# Editing a minibinder against a bacterial DUF4399 protein

The target is a DUF4399 domain-containing protein from bacteria.

Target sequence: MIIADPPLAGPLAEGRVFIQCHTEHLRLVPVFGEAALNVSPRIGHVHVTVDNAPWHFVDASGETIVAVGLPPGEHQIPVELADPTHRVVDQTLVRLRVPERPTITNAG

Starting binder: QRRARRRLRRLFNRVIPRLQRLVDRFARRRGRPAIFFAKFSSKDDEITLSVPGEGEPFRLRSEDDFDRFVRRFFYRQ

Modelled complex:
Amino acid sequence: MIIADPPLAGPLAEGRVFIQCHTEHLRLVPVFGEAALNVSPRIGHVHVTVDNAPWHFVDASGETIVAVGLPPGEHQIPVELADPTHRVVDQTLVRLRVPERPTITNAG
Amino acid sequence: QRRARRRLRRLFNRVIPRLQRLVDRFARRRGRPAIFFAKFSSKDDEITLSVPGEGEPFRLRSEDDFDRFVRRFFYRQ
Repeated sequence: MIIADPPLAGPLAEGRVFIQCHTEHLRLVPVFGEAALNVSPRIGHVHVTVDNAPWHFVDASGETIVAVGLPPGEHQIPVELADPTHRVVDQTLVRLRVPERPTITNAG
Repeated sequence: QRRARRRLRRLFNRVIPRLQRLVDRFARRRGRPAIFFAKFSSKDDEITLSVPGEGEPFRLRSEDDFDRFVRRFFYRQ
């Protein structure tokens, strides 16, 4: 099972996407392949894409997902939990809006 | 590990805003957005920058590494 928190509002106001995910029943570990299906408790990783992109980003760290370069406007961010052979076992969708330009912030 | 995590966080905070500005400047020239994912690896003591569909992730341990990435990705060197 995977769920995602809402994107962090502060970074998003500056056009930076920070998404924290939470997983259950699969431990996030950067180990792949058929043999890894035998590991107990079960292990896996996360796939992240943007809109209808034909690619996905792979994360096995469980750290906050950080993305930059999304154009201004509305986006959908599919986040998938996958086993070591990249089969998707659960997914969630994050919706967000990137502002036209980052808000000017005070230095330091 | 705590020292490494702080070092990586400082490096991250220095380079991500620069990356964002570069992407904003080059977006119209490329004809499509280049979306970057950044990941901490305290275990490997590095930050990984990934452009999905563009090959292997670029590994950063310093600002010099980021400068090399910028030359390679945005300026062909």

Every structure and binding outcome here comes from prediction, not from measurement.

## The pairing strand and the first helix

Problem: Could F37I cost the starting binder, our first baseline, some of its predicted grip on the target?

Solution: Yes, the modelled grip loosens, and the edit is dropped. Binder Phe37 sits on the first strand, which pairs with a target strand, and rests against target Val48, Trp55, Phe57, Ile65 and Ala67. Isoleucine reaches only Phe57 and Ala67, and binder Ile35 also loses target Trp55. The smaller side chain probably underfills this hydrophobic patch.

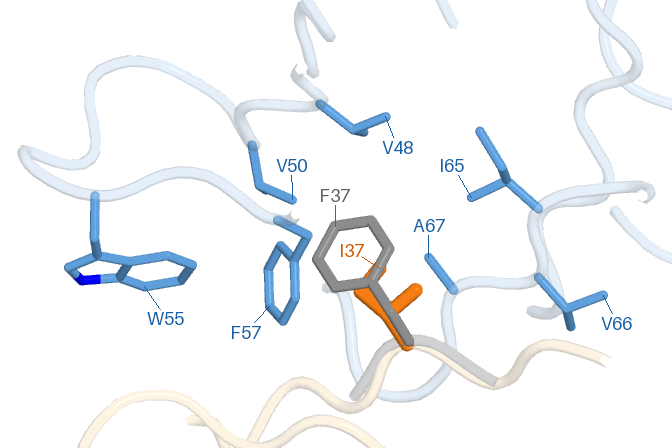
F37I, with the old side chain gray, the new one orange, and target residues including Val48, Trp55 and Phe57 blue. Throughout, dashed lines are the polar contacts of just the one model drawn; the text counts only contacts that most of the models share.

Problem: Does Q20R sacrifice predicted binding strength?

Solution: Yes, computed strength is sacrificed, so the baseline stays. Gln20, on the binder's first helix, hydrogen-bonds to target Arg16 and the backbone of Glu14. Arginine gives up these bonds and brings a positive charge near target Arg16 and Arg101, which likely repel it.

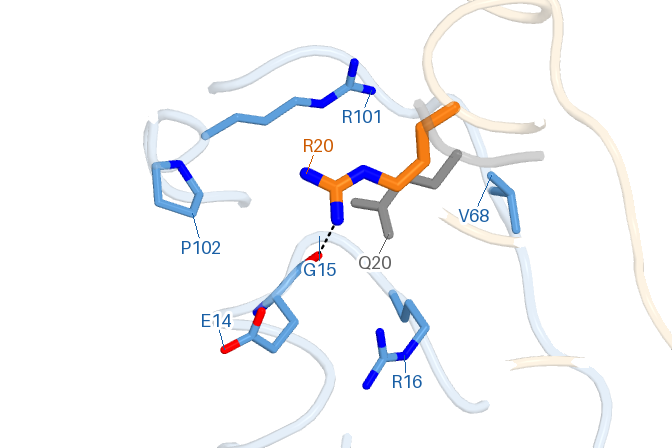
Q20R beside target Glu14, Arg16 and Arg101.

Problem: Would F36A tighten or loosen the modelled grip on the target?

Solution: It is predicted to tighten it greatly, and this design becomes the baseline. Binder position 36, on the pairing strand, keeps its backbone hydrogen bond with target Val68. Elsewhere, binder Gln20, Lys39 and Ser42 gain contacts with target Val68, Asp59 and Glu63, respectively, while losses include the salt bridge from binder Arg5 to Glu63. The ring has no steady packing of its own against the target, so removing it may let the binder settle better.

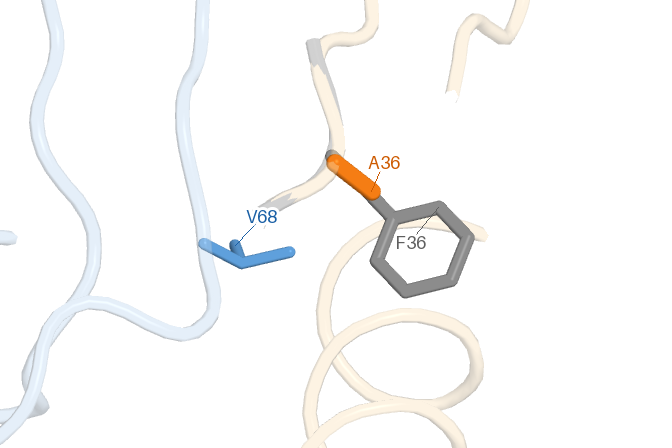
F36A beside target Val68.

Problem: Good or bad for predicted binding: K39V?

Solution: Good, by the prediction, and the edit is carried forward. On the pairing strand, binder Lys39 forms a salt bridge with target Asp59, whereas valine lies against target Phe57 and Ile65. Valine suits strands, and extending the hydrophobic contact around binder Phe37 seems worth more than the charge pair.

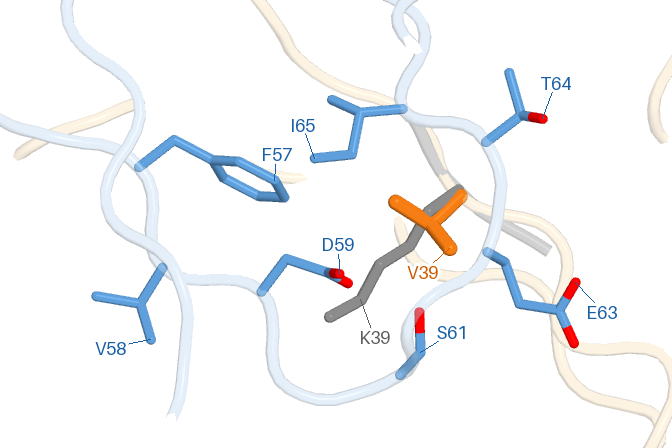
K39V among target Phe57, Asp59 and Ile65.

Problem: Is A36L+S41D+S50A expected to increase the binder's affinity for the target?

Solution: Yes, an increase is expected, and all three edits enter the baseline. Binder Leu36 keeps the backbone bond with target Val68 and adds side-chain contact there. Further along the strand, Ser41 only grazes target Glu63, while Asp41 meets target Ser61 at the price of lying near Glu63's like charge. Ala50, on the binder's second strand, touches target Phe57 as serine does. Binder Pro52 regains Phe57, and binder Leu19 eases off Val68. Better nonpolar contact may explain the gain, but this round isolates no edit.

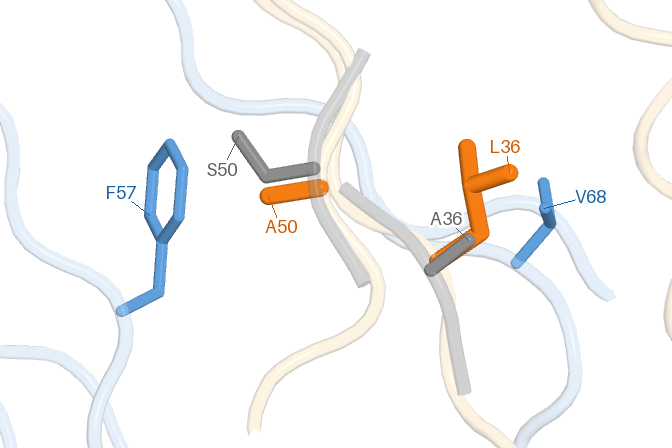
A36L and S50A with target Phe57 and Val68.

## Along the first helix

Problem: If L8M+I16V+A27R were the only difference from the baseline, would predicted binding remain the same?

Solution: No, it is predicted to fall sharply, and these helix edits are dropped. Binder position 8 has no lasting target contact either way, and Val16 touches target Arg16 and Val66 just as isoleucine does. Unlike alanine, Arg27 reaches the target, hydrogen-bonding to the backbone of Gly69. However, binder Val23 and Leu36 lose target Val68, and binder Pro33 loses target Pro71. The lost packing may outweigh the new bond.

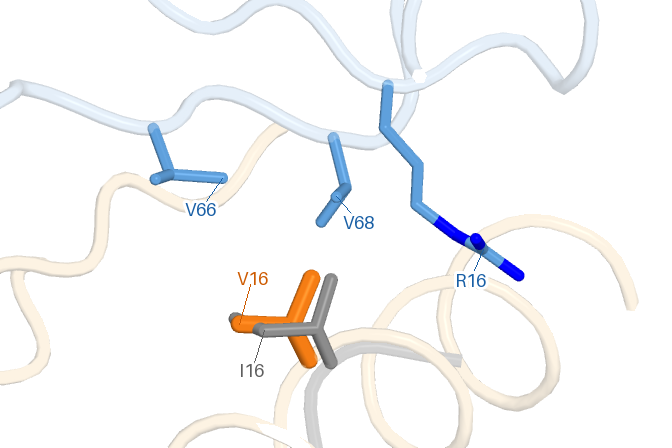
I16V beside target Arg16, Val66 and Val68.

Problem: Could A27R alone cost the binder some of its modelled grip?

Solution: Yes, the predicted grip loosens, so alanine stays. Binder Arg27 again bonds to target Gly69, while binder Val23 and Pro33 again lose target Val68 and Pro71. The long side chain may nudge its neighbours off the surface. The setback is milder than in the previous round, suggesting that L8M, I16V or both add harm there.

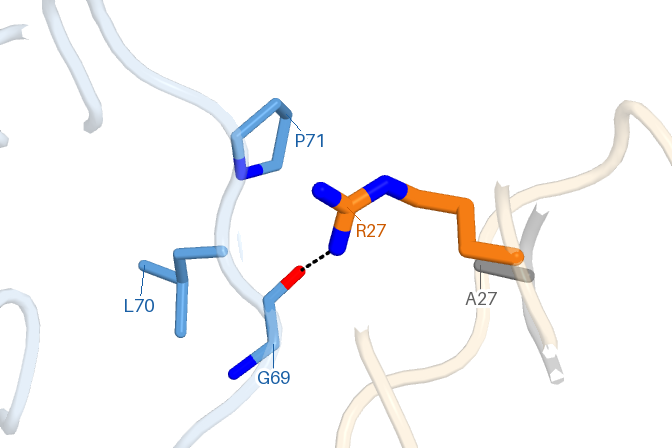
A27R beside target Gly69, Leu70 and Pro71.

## The binder's sheet and its surroundings

Problem: Does A38F sacrifice computed binding strength?

Solution: Yes, a great deal of predicted strength goes, and the edit is discarded. Binder Ala38 pairs its backbone with target Val66. Phenylalanine keeps that bond and adds contact with target Val66 and Val68, but binder Ile16 shifts from Val66 to target Phe18. Binder Phe37 and Pro52 also lose target Ile65 and Phe57, respectively. The ring probably acts as a wedge in a tight space.

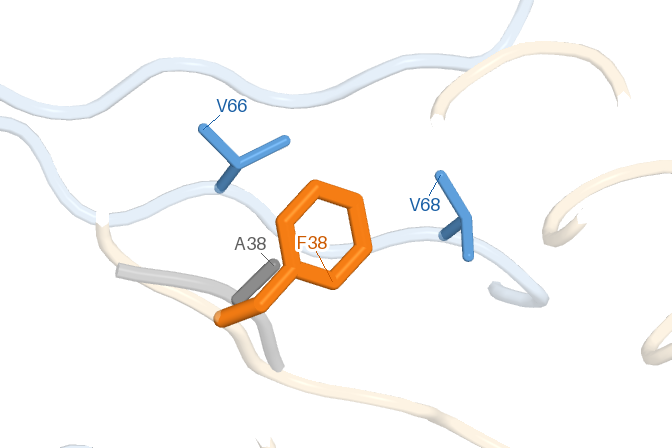
A38F beside target Val66 and Val68.

Problem: Would D24E+F37I+G55P tighten or loosen the predicted grip?

Solution: Loosen it markedly, as modelled, so the baseline holds. On the binder's helix, Glu24 preserves aspartate's salt bridge with target Arg101, and binder loop position 55 makes no steady contact before or after. Binder Ile37 loses the ring's contacts with target Val48 and Trp55. That echoes the first round, though the larger drop cannot be pinned on one edit.

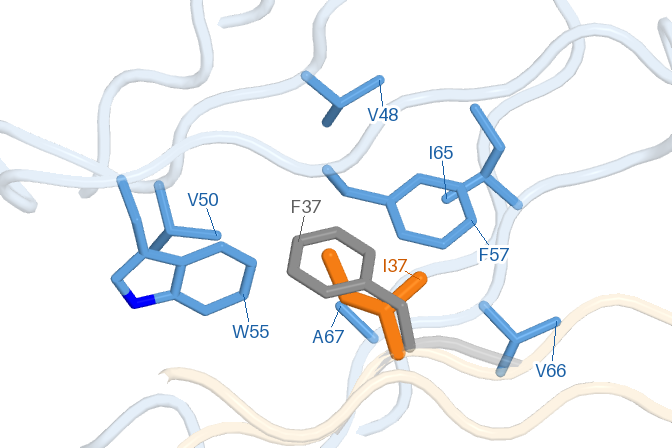
F37I among target Val48, Trp55, Phe57, Ile65 and Ala67.

Problem: Good or bad for modelled binding: L60I?

Solution: Neither good nor bad: the prediction is about the same, and leucine stays. Position 60 lies on the binder's third strand, where neither side chain steadily engages the target. A conservative swap there plausibly leaves the interface alone.

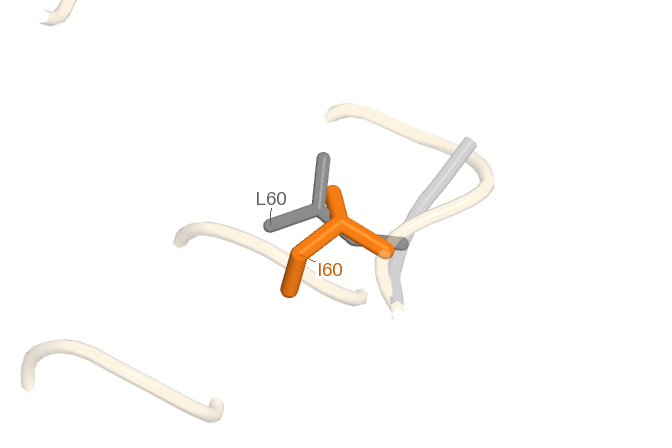
L60I, with no target residue near enough to be drawn.

Problem: Is D24E+A34F+A38F expected to increase affinity for the target?

Solution: No, a decrease is expected, and none of the edits is kept. Binder Glu24 retains the bridge to target Arg101, and loop residue 34 only brushes target Val68 and Gly69 in either form. Binder Phe38 again presses on Val66 and Val68, while binder Pro17, Leu36 and Val39 lose side-chain contact with target Arg16, Val68 and Glu63. Crowding is again plausible, but the contacts do not clearly explain why the drop is smaller than with A38F alone.

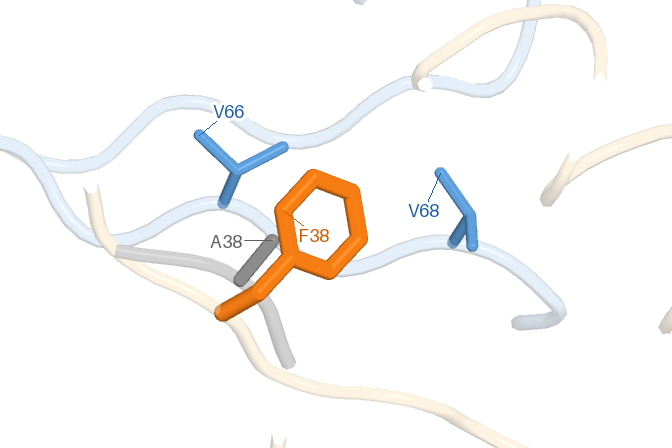
A38F with target Val66 and Val68.

Problem: If D24E+A27R+A38F were all that differed from the baseline, would computed binding remain the same?

Solution: No, a steep decrease is predicted, and the baseline is unchanged. Binder Glu24 holds target Arg101, Arg27 now leans on target Pro71, and Phe38 meets target Val66 and Val68. Meanwhile, binder Ile16, Pro17 and Val23 lose target Val66, Arg16 and Val68, respectively. Both alanine replacements are unfavorable alone, and together they may pry the helix from its seat.

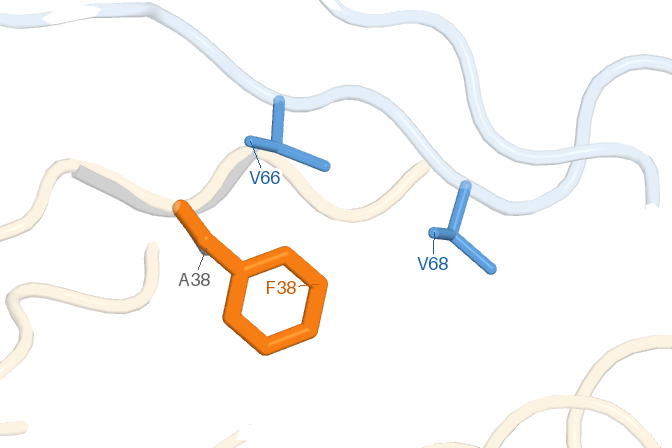
A38F next to target Val66 and Val68.

Problem: Could F37H cost the binder some of its predicted hold?

Solution: Yes, the modelled hold loosens greatly, so phenylalanine stays. Binder His37 still touches target Phe57 and gains a hydrogen bond to Asp59, but it leaves Val48, Trp55, Ile65 and Ala67. Together with the isoleucine result, this suggests that the site needs both size and hydrophobicity, which a smaller, polar ring cannot supply.

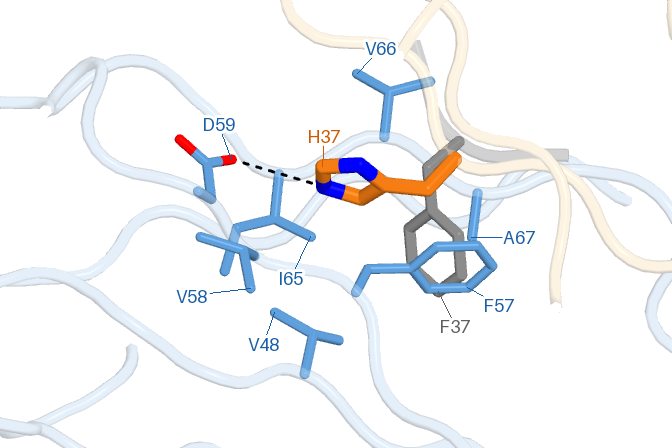
F37H among target Val48, Phe57, Asp59 and Ile65.

## The middle of the helix and the loop after the pairing strand

Problem: Does P17K+Q20I+K43W sacrifice predicted binding strength?

Solution: Yes, computed strength falls heavily, and the edits are dropped. In the baseline, binder Pro17 rests on target Arg16, binder Gln20 bonds to target Glu14 and Arg16, and binder loop residue Lys43 skims target Glu63. The edited binder cannot be placed reliably, so its contacts are unknown. Lysine near Arg16 and the loss of glutamine's hydrogen bonds are possible causes only.

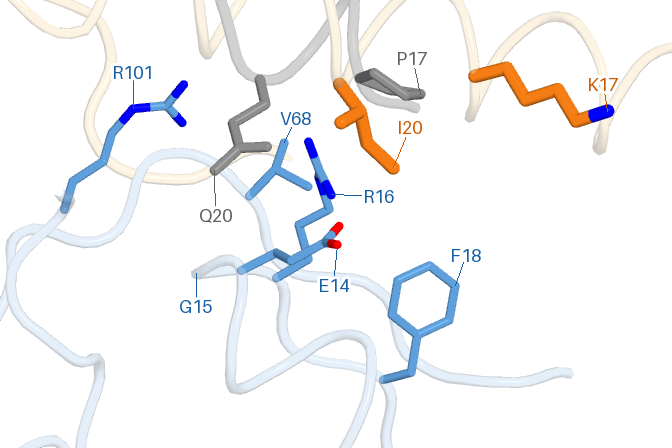
Q20I and P17K near target Glu14, Arg16 and Phe18.

Problem: Would K43H tighten or loosen the modelled grip?

Solution: Neither, likely: predicted binding is about level, and lysine stays. Either side chain in this binder loop scarcely reaches target Glu63, so there seems little to gain or lose.

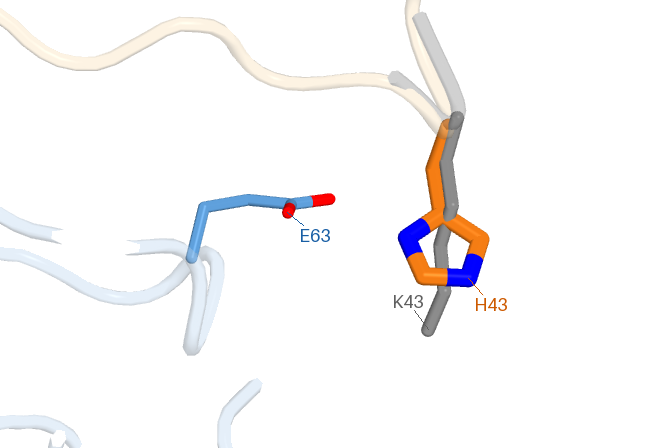
K43H beside target Glu63.

Problem: Good or bad for predicted binding: L19Q?

Solution: Bad, as computed, and leucine is retained. Binder position 19 makes only glancing contact with target Val68 either way, but its helix neighbours rearrange. Ile16 loses target Arg16 and Val66, Pro17 gains target Phe18 and Val66, and Gln20 trades its bond to the backbone of target Glu14 for one to Gly69. Leucine may help seat the helix in a way that polar glutamine cannot.

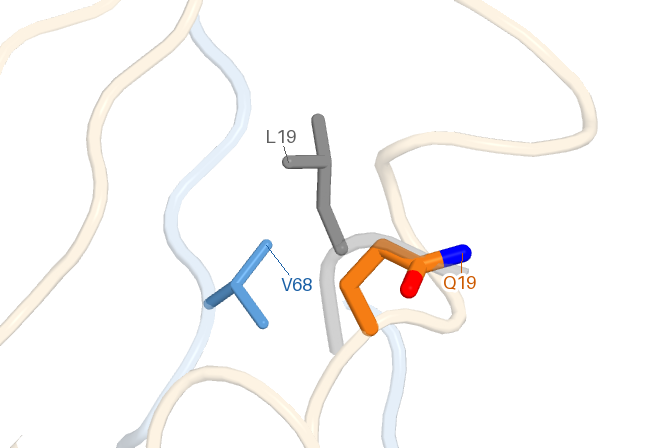
L19Q beside target Val68.

## The whole interface

The best design carries F36L+K39V+S41D+S50A, with position 36 reaching leucine by way of alanine. It is predicted to bind far better than the start, and its interface is modelled with confidence.

Final binder: QRRARRRLRRLFNRVIPRLQRLVDRFARRRGRPAILFAVFDSKDDEITLAVPGEGEPFRLRSEDDFDRFVRRFFYRQ

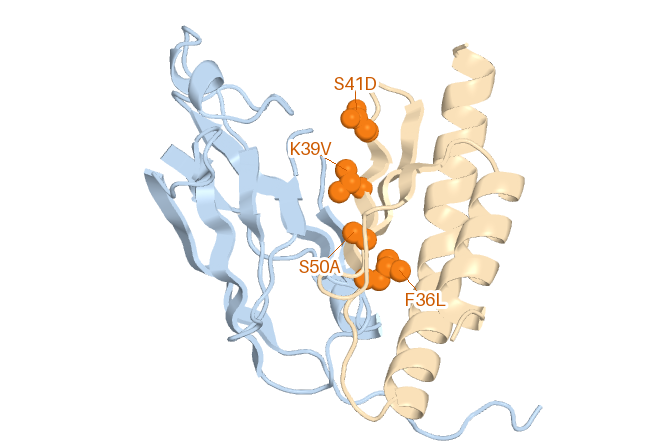
The final complex, with the target pale blue, the binder pale orange, and side chains that differ from the start as orange spheres.

The predictions favor a binder strand whose positions 36 and 38 pair through the backbone with target Val68 and Val66. Position 36 does better with alanine than phenylalanine, and leucine fits there in the best combination. Position 38 favors small alanine over a bulky ring. Between them, Phe37 supplies a large hydrophobic ring for the patch around target Trp55, Phe57 and Ile65, supported by nonpolar binder residues Ile35, Val39, Ala50 and Pro52.

On the binder's helix, the predictions favor a neutral hydrogen-bonding Gln20 facing target Glu14 and Arg16, and the best design keeps acidic Asp24 opposite target Arg101. Binder Phe12, Ile16 and Val23 cover target Val66 and Val68 with hydrophobic side chains, and nearby Leu19 is preferred to glutamine.

The predictions argue against a smaller or polar residue at binder position 37, positive charge at 20, and added bulk at 27 or 38, where a new contact comes at the expense of packing already in place.